# Nanobody edits against a cadherin domain of human protocadherin Fat 4

The site on this cadherin domain of human protocadherin Fat 4 posed a problem of mixed chemistry. Its strands and loops interleave hydrophobic side chains with polar groups, so a binder had to cover the former without leaving the latter short of hydrogen-bond partners.

Target sequence: SLNSYSTSLMENLPVGSTVLVFNVTDADDGINSQLTYSIASGDSLGQFTVDKNGVLKVLKALDRESQSFYNLVVQVHDLPQIPASRFTSTAQVSIILLDVNDNPPTF

Starting nanobody: QVQLQESGGGLVQAGGSLRLSCAVSGSISKFLREDWYRQAPGKQRELVASLDIDGHAAYADSVKGRFTITRDNAKNTVYLQMNSLKPEDTAVYYCHAEGNIGLYSPDEAHYWGQGTQVTVSS

Backbone model:
Amino acid sequence: SLNSYSTSLMENLPVGSTVLVFNVTDADDGINSQLTYSIASGDSLGQFTVDKNGVLKVLKALDRESQSFYNLVVQVHDLPQIPASRFTSTAQVSIILLDVNDNPPTF
Amino acid sequence: QVQLQESGGGLVQAGGSLRLSCAVSGSISKFLREDWYRQAPGKQRELVASLDIDGHAAYADSVKGRFTITRDNAKNTVYLQMNSLKPEDTAVYYCHAEGNIGLYSPDEAHYWGQGTQVTVSS
């Protein structure tokens, strides 16, 4: 099962930076060999990604003036080899971008 | 149980320097981010410097070029070197760490120290 989270990031966090790591203790049947992660909603511009190890990362440069808040829904699916056990768990991740203001006006 | 303890605050004249330390103790040895916040009287708490798990540091514009955040993994301590201090840097400085967010224990993801006073005078 997954819960909700909140984190604050400076908006100039580089692409590829770690936002958080999902610590999934899926030991219900002890035979799961792989988990699959997806961002189901909350990121219409595709600013984030979750890798195969459950690491949520910045995929595109963040811009607080474009969007200062994200409420991501992340799904975790197990792929059990025994038919008796299959489930999907969800987490809500609230991301607040904090102002660094390193974009001076251009002419 | 994770505990953060700040030290190194005090009174300093404008133009001076201080180094704040945040000693980390407890069962968690790795954090997603370790940060310094500050809160001046009558103002909202603001993030001043952040050091992520990948070693990337970021700073608020008001301190960029004057403050440096570093980590000594052997001592499990985070430092904030503050140079060229100004009276507007006067605030209580708080150490903050964000743990790996456990799917079952979200309340234990954010750890705060008690704060250390920094006062910059002429």

All structures and outcomes here were computed, and the effects are plausible but untested predictions. Each variant was made from the best design so far, called the template. Numbering is sequential along each chain, and residues are the binder's unless labelled as the target's.

## Isoleucine 53 to glutamate, glycine 102 to asparagine

Ile53 in CDR2 rested against target Thr18, and Gly102 in CDR3 grazed target Asn23. Versus the template, this variant was predicted to be the weaker binder. It could not be placed reliably, so contacts offered no explanation.

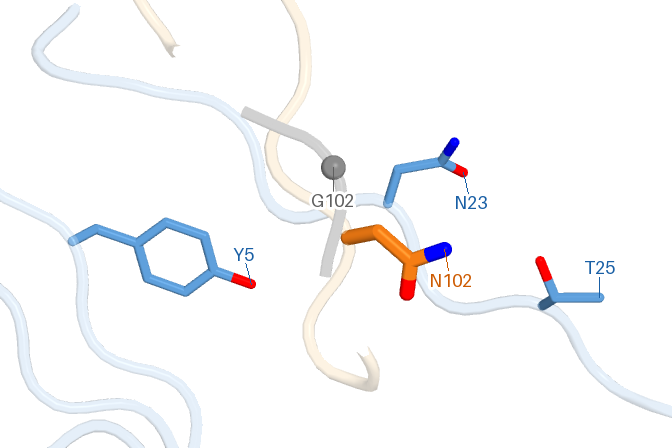
Glycine 102 to asparagine, with the old residue gray, the new one orange, and target Tyr5, Asn23 and Thr25 blue. Dashes in these pictures mark polar contacts in a single prediction; some don't hold up in repeat predictions, and the text doesn't count them.

## Asparagine 100 to histidine, isoleucine 101 to proline, tyrosine 104 to phenylalanine

In CDR3, Asn100 met target Val21, Ile101 lay against target Tyr5 and Leu20, and Tyr104 made only glancing contacts. The substitutions reduced predicted affinity and left the pose uncertain. Proline, which restricts the backbone and lacks an amide hydrogen, may have disturbed the loop.

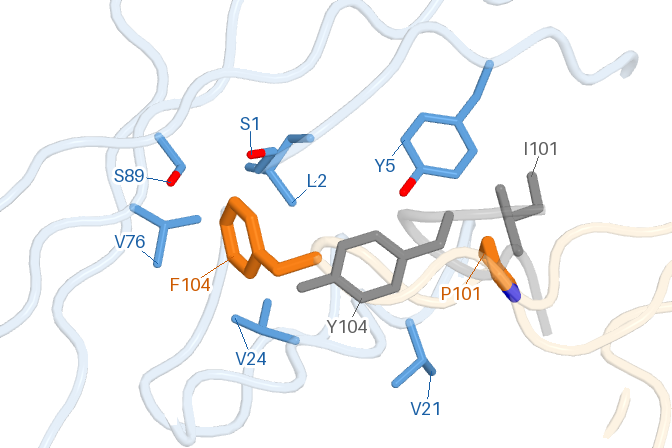
Tyrosine 104 to phenylalanine and isoleucine 101 to proline, overlaid on the template's pose near target Tyr5, Val21 and Val24.

## Proline 106 to leucine

Pro106 in CDR3 brushed target Asn3. Leucine was predicted to preserve affinity, and the template was retained. The new side chain made the same marginal contact, probably burying little extra surface.

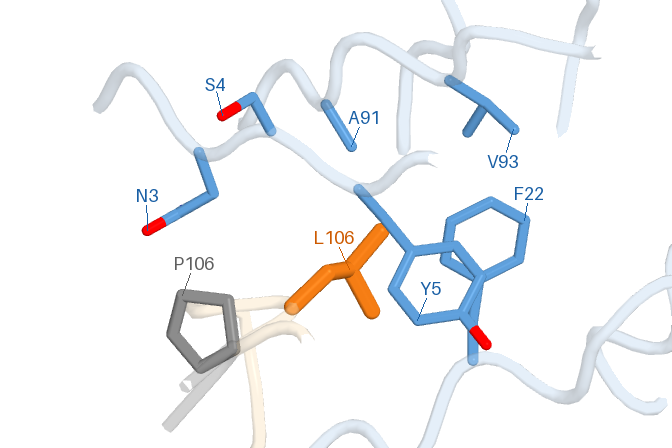
Proline 106 to leucine, with target Asn3, Ser4 and Tyr5.

## Leucine 32 to isoleucine, leucine 103 to phenylalanine

Leu32 in CDR1 covered target Leu20 and Val21. Leu103 in CDR3 touched target Phe22 and Val24, and its backbone hydrogen-bonded to target Asn3. The modelled interface after these edits was plausibly more stable, and the variant became the template.

Ile32 kept the same partners. Phe103 reached beyond target Phe22 and Val24 to the target strands carrying Val74 to Val76 and Ser89 to Ala91, while the backbones of Ile101 and Phe103 paired with those of target Val21 and Asn23. The ring's fuller coverage of a largely hydrophobic patch was a likely contributor, although neither edit was tried alone.

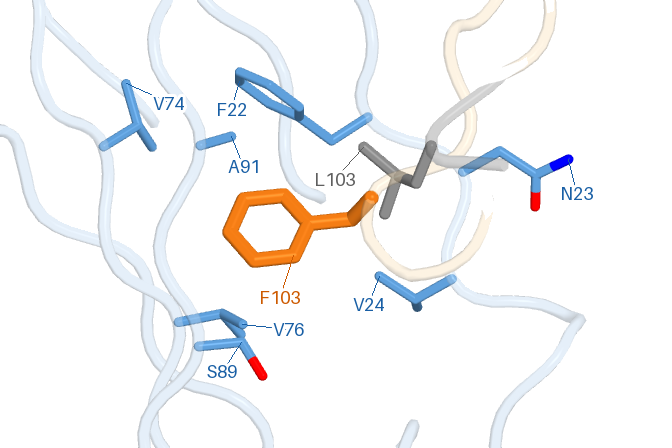
Leucine 103 to phenylalanine, with target Phe22, Val24, Val74, Val76 and Ala91.

## Asparagine 100 to serine, glycine 102 to serine

Asn100 leaned on target Val21, and Gly102 skimmed target Asn23. The variant's computed affinity rose above the template's, and both edits were kept. The serines had the same partners as before, so contacts did not explain the gain. They may have favored the bound shape of CDR3.

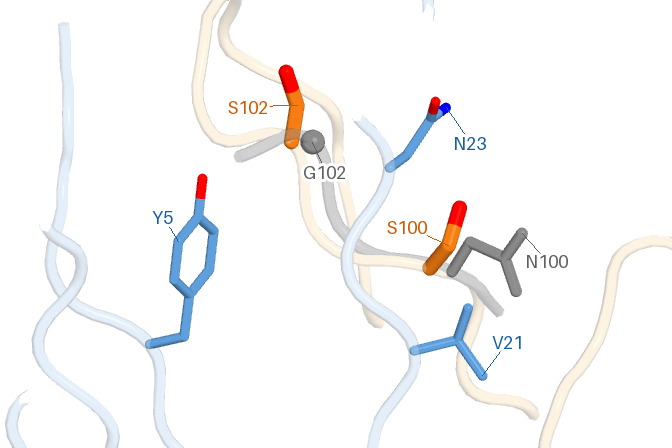
Asparagine 100 and glycine 102 to serine, with target Tyr5, Val21 and Asn23.

## Arginine 33 to valine, phenylalanine 103 to tyrosine

Arg33 in CDR1 hydrogen-bonded to target Thr7 and the target backbone at Thr18 and Val19. Phe103 occupied the hydrophobic patch, now also touching target Tyr37. Set against the template, the variant's predicted binding was far inferior, with no dependable pose. Valine cannot supply arginine's hydrogen bonds, and tyrosine's hydroxyl may have been costly to bury.

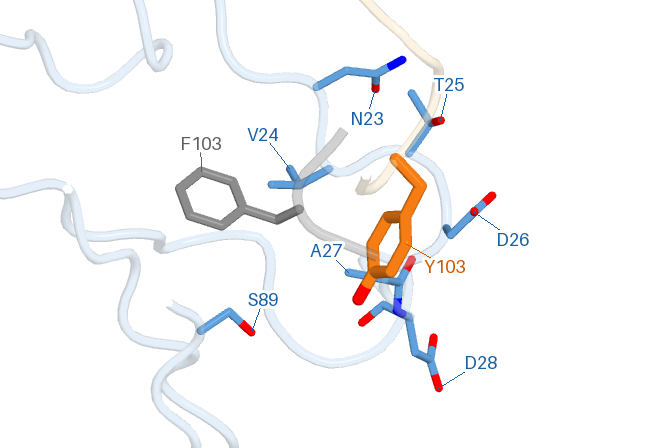
Phenylalanine 103 to tyrosine, overlaid on the template's pose near target Asn23, Val24 and Ser89.

## Aspartate 52 to phenylalanine, aspartate 54 to leucine

In CDR2, Asp52 touched target Ser17 and hydrogen-bonded to the backbone of target Thr18, a residue that Asp54 only brushed. This variant was expected to be a much weaker binder than the template. Its position was unresolved, but bulky nonpolar groups at both sites may have left this polar loop without partners.

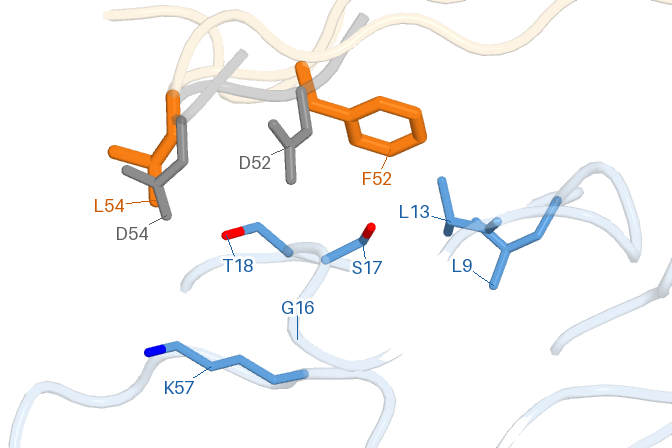
Aspartate 52 to phenylalanine and aspartate 54 to leucine, with target Leu13, Ser17 and Thr18.

## Serine 100 to tyrosine, phenylalanine 103 to tyrosine

Ser100 adjoined target Val21, and Phe103 spanned the hydrophobic patch. The substitutions lowered modelled affinity. Tyr100 added contact with target Asn23, but within the patch Tyr103 retained only target Phe22, Val76 and Ala91. Tyr104 also lost target Val24, Ala27 and Ser89, suggesting that the loop's tip was less well seated.

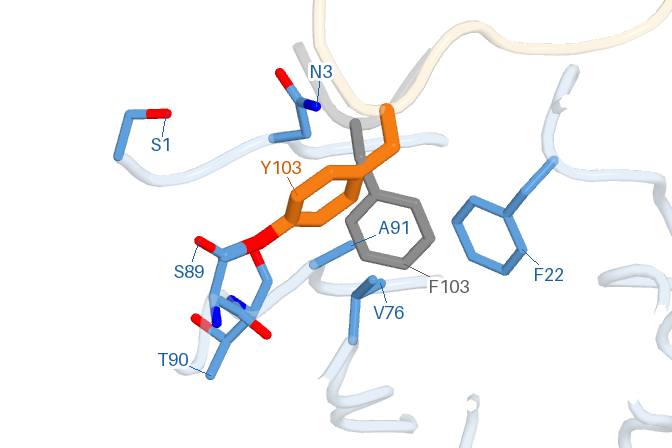
Phenylalanine 103 to tyrosine, with target Phe22, Val76 and Ala91.

## Glutamate 98 to alanine, phenylalanine 103 to tyrosine

Glu98 in CDR3 hydrogen-bonded to target Thr7, while Phe103 lay in its patch. Compared with the template, these edits were predicted to reduce affinity sharply. No trustworthy pose emerged. Losing the hydrogen bond may have compounded a poor fit of tyrosine.

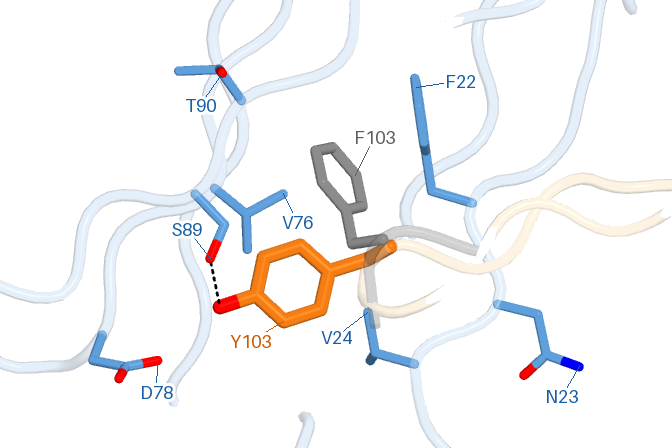
Phenylalanine 103 to tyrosine, with target Phe22, Val24, Val76 and Ser89.

## Phenylalanine 31 to isoleucine, histidine 56 to asparagine, isoleucine 101 to valine

Phe31 in CDR1 had no lasting contact, His56 in CDR2 touched target Pro14 and Ser17, and Ile101 met target Tyr5 and Phe22. The modelled interface was plausibly as stable as before, and the edits were not kept. Asn56 lost target Pro14, whereas Val101 kept its backbone pairing and added target Leu20, so small changes may have cancelled.

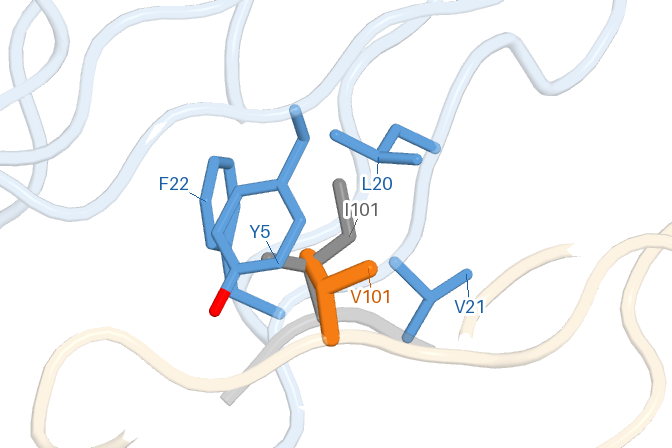
Isoleucine 101 to valine, with target Tyr5, Leu20, Val21 and Phe22.

## Serine 50 to tyrosine, isoleucine 101 to tyrosine

Ser50 in CDR2 grazed target Met10, and Ile101 sat against target Tyr5 and Phe22. Predicted affinity stayed level, leaving the template unchanged. Tyr50 covered target Leu9 and Met10, while Tyr101 reached target Leu20 and Val93 and bonded to the backbone of target Ser6. However, the pose shifted, and Arg33 and Asp52 lost their bonds to target Thr18, perhaps offsetting those gains.

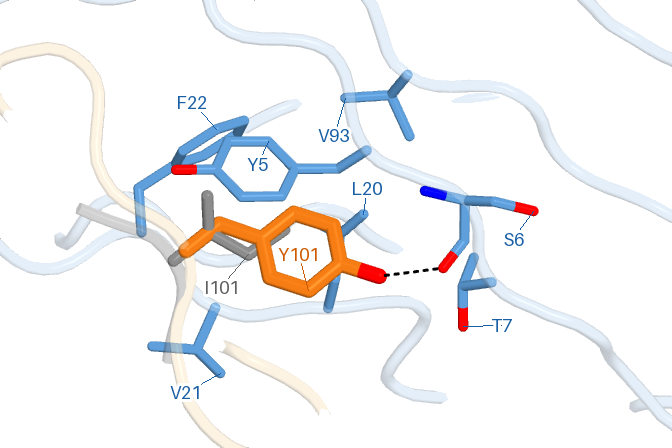
Isoleucine 101 to tyrosine, with target Tyr5, Ser6, Leu20, Phe22 and Val93.

## Glutamate 98 to isoleucine, serine 102 to tyrosine, proline 106 to threonine

Glu98 bonded to target Thr7, while Ser102 and Pro106 brushed target Asn23 and Ser1, respectively. Computed binding was indistinguishable from the template's, and the variant was set aside. Ile98 gave up the hydrogen bond, and Thr106 had no stable partner. Tyr102 may have compensated by resting on target Asn23 and bonding through its backbone to target Tyr5.

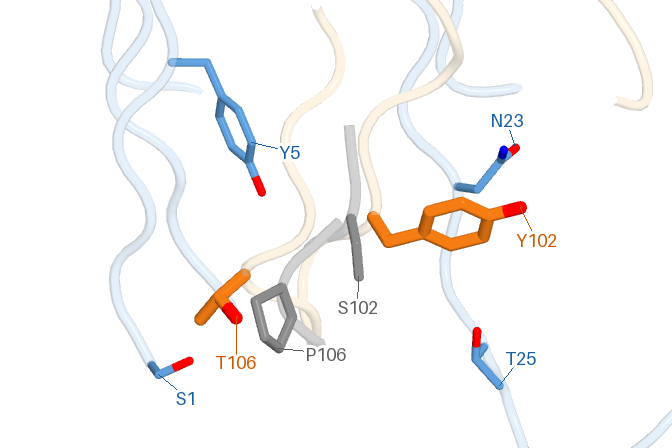
Serine 102 to tyrosine and proline 106 to threonine, with target Ser1, Tyr5 and Asn23.

## Isoleucine 53 to leucine, isoleucine 101 to glutamine, serine 105 to proline

Ile53 lightly touched target Thr18, Ile101 contacted target Tyr5 and Phe22, and Ser105 in CDR3 skimmed target Asp26. Versus the template, the variant was modelled as the weaker binder. Leu53 settled against target Thr18, but Gln101 lost target Phe22, and Tyr104 lost target Val24 and Ala27. A polar amide may have suited the hydrophobic surroundings poorly, or proline may have displaced its neighbor.

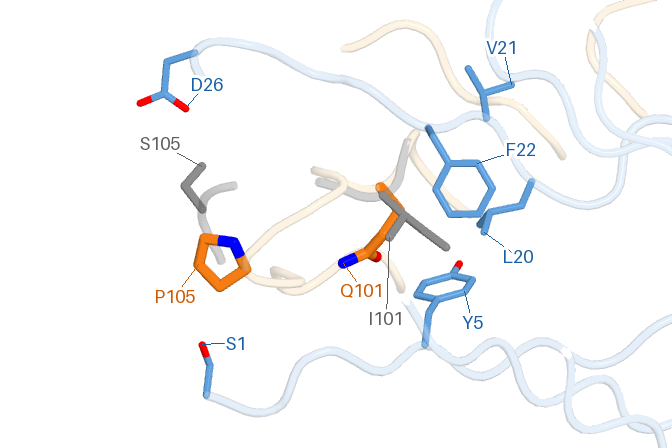
Isoleucine 101 to glutamine and serine 105 to proline, with target Tyr5, Leu20, Phe22 and Asp26.

## Glutamate 34 to histidine, isoleucine 101 to valine, alanine 109 to asparagine

Glu34 in CDR1 and Ala109 in CDR3 had no persistent contacts, while Ile101 lay against target Tyr5 and Phe22. The substitutions enhanced predicted affinity and were carried forward.

Val101 added target Leu20, Asn109 grazed target Tyr5 and Leu20, and His34 had no regular partner. Valine had already appeared in a neutral variant, so the contacts did not identify the cause. An indirect effect of removing the charge beside Arg33 was one possibility.

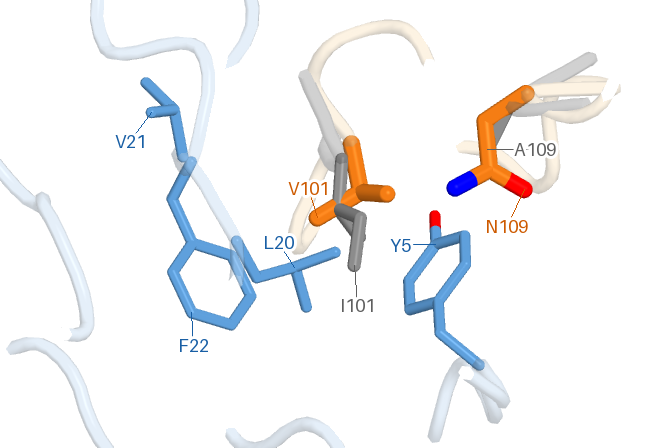
Isoleucine 101 to valine and alanine 109 to asparagine, with target Tyr5, Leu20 and Phe22.

## Arginine 33 to glutamine, histidine 56 to asparagine

Arg33 now bonded to target Thr7 and the target backbone at Ser8 and Val19, while His56 touched target Pro14 and Ser17. These edits were predicted to reduce affinity. Asn56 gained a hydrogen bond to target Ser17, but Gln33 merely brushed target Ser8. Glutamine was probably too short to bridge the target's strands as arginine had.

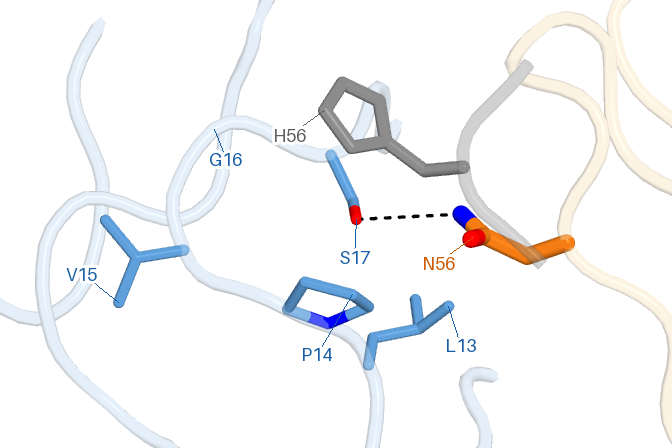
Histidine 56 to asparagine, with target Leu13, Pro14 and Ser17.

## Aspartate 52 to methionine

Asp52 touched target Thr18 and bonded to its backbone. With methionine, the computed interface was plausibly more stable, and this variant became the template.

Met52 lay against target Leu13, and Asp54 took over at target Thr18, bonding to both backbone and side chain. This division of nonpolar and polar roles apparently outweighed contacts lost by Ile32 and Arg33. It would have been unavailable to the earlier variant that replaced both aspartates.

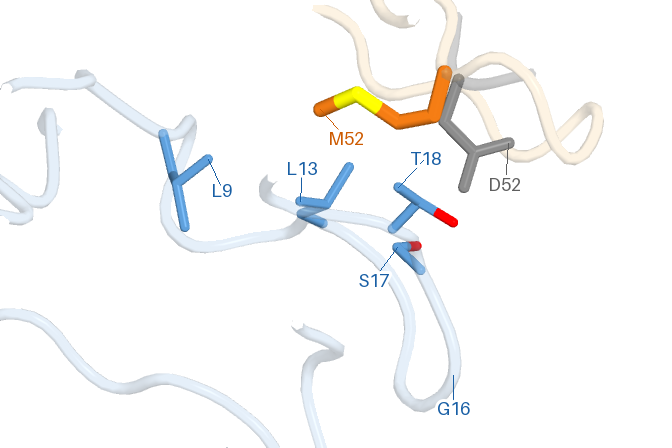
Aspartate 52 to methionine, with target Leu13, Ser17 and Thr18.

## Aspartate 54 to threonine, glutamate 98 to glutamine, proline 106 to glutamine

Asp54 bonded to target Thr18 and Glu98 to target Thr7, while Pro106 grazed target Asn3 and Tyr5. The variant's predicted affinity sank below the template's. Gln98 kept its bond, and both glutamines gained bonds to the target backbone, but Thr54 scarcely reached target Thr18. His56 and Ala58 also lost contacts, suggesting that a looser CDR2 outweighed the additions.

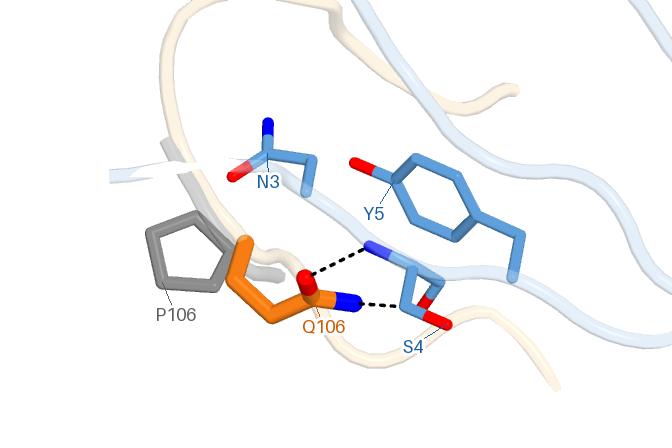
Proline 106 to glutamine, with target Asn3, Ser4 and Tyr5.

## Isoleucine 32 to arginine, isoleucine 53 to leucine, phenylalanine 103 to histidine

Ile32 contacted target Val21, Ile53 met target Thr18, and Phe103 covered the hydrophobic patch. Against the template, modelled binding was far inferior. The pose shifted: Arg32 bonded to the backbone of target Ser6, Leu53 and His103 lost steady contact, and Val101 no longer paired with target Val21. Putting charged or polar groups at hydrophobic contacts probably unseated CDR3.

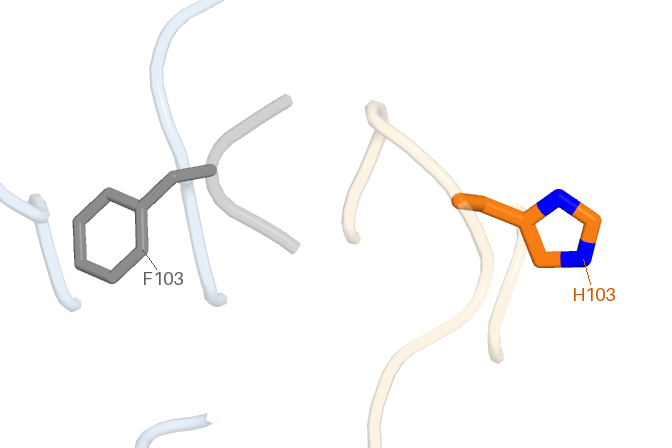
Phenylalanine 103 to histidine, with the template overlaid on the new pose and no target residue near enough to draw.

## Aspartate 54 to glycine, alanine 58 to leucine, tyrosine 59 to asparagine

In CDR2, Asp54 bonded to target Thr18, Ala58 fitted against target Met10, Asn12 and Leu13, and the Tyr59 backbone bonded to target Asn12. This variant was predicted to bind more weakly than the template. Gly54 made no lasting contact, and both Leu58 and Asn59 lost target Asn12. The missing hydrogen bonds were a likely cause.

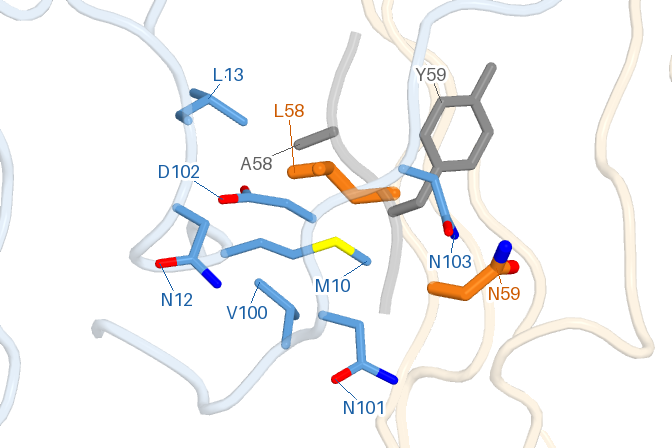
Alanine 58 to leucine and tyrosine 59 to asparagine, with target Met10, Asn12 and Leu13.

## The final design and what the predictions favored

The best design was the template that gained methionine at position 52, and it was predicted to bind far better than the starting nanobody. It also carried Ile32, His34, Ser100, Val101, Ser102, Phe103 and Asn109.

Final nanobody: QVQLQESGGGLVQAGGSLRLSCAVSGSISKFIRHDWYRQAPGKQRELVASLMIDGHAAYADSVKGRFTITRDNAKNTVYLQMNSLKPEDTAVYYCHAEGSVSFYSPDENHYWGQGTQVTVSS

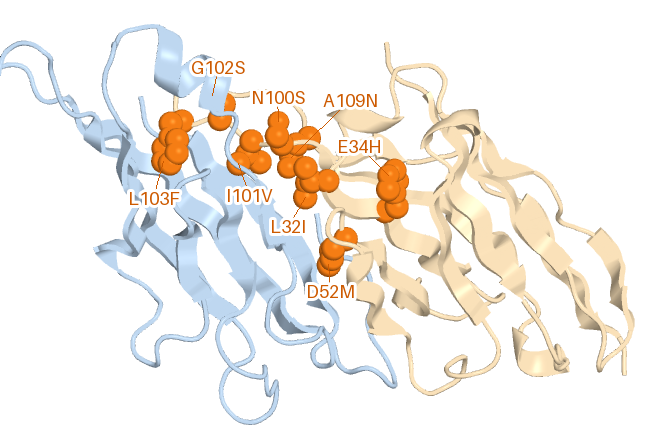
The final complex, with the target pale blue, the binder pale orange and side chains changed from the start as orange spheres.

In CDR3, the predictions favored phenylalanine at position 103, against the patch around target Phe22, Val76 and Ala91. Position 101 suited a largely hydrophobic side chain, with its backbone paired to target Val21 and Asn23 and serines on either side. In CDR1, they favored an aliphatic residue at 32 and the long hydrogen-bond donor Arg33 near target Thr7. In CDR2, they favored Met52 against target Leu13, with Asp54 bonded to target Thr18.

The predictions argued against tyrosine or histidine at 103, proline or glutamine at 101, and replacement of Arg33 or Asp54, although each was tried only alongside other edits. Extra bulk at 50, 102 or 106 brought no predicted gain in the variants that carried it.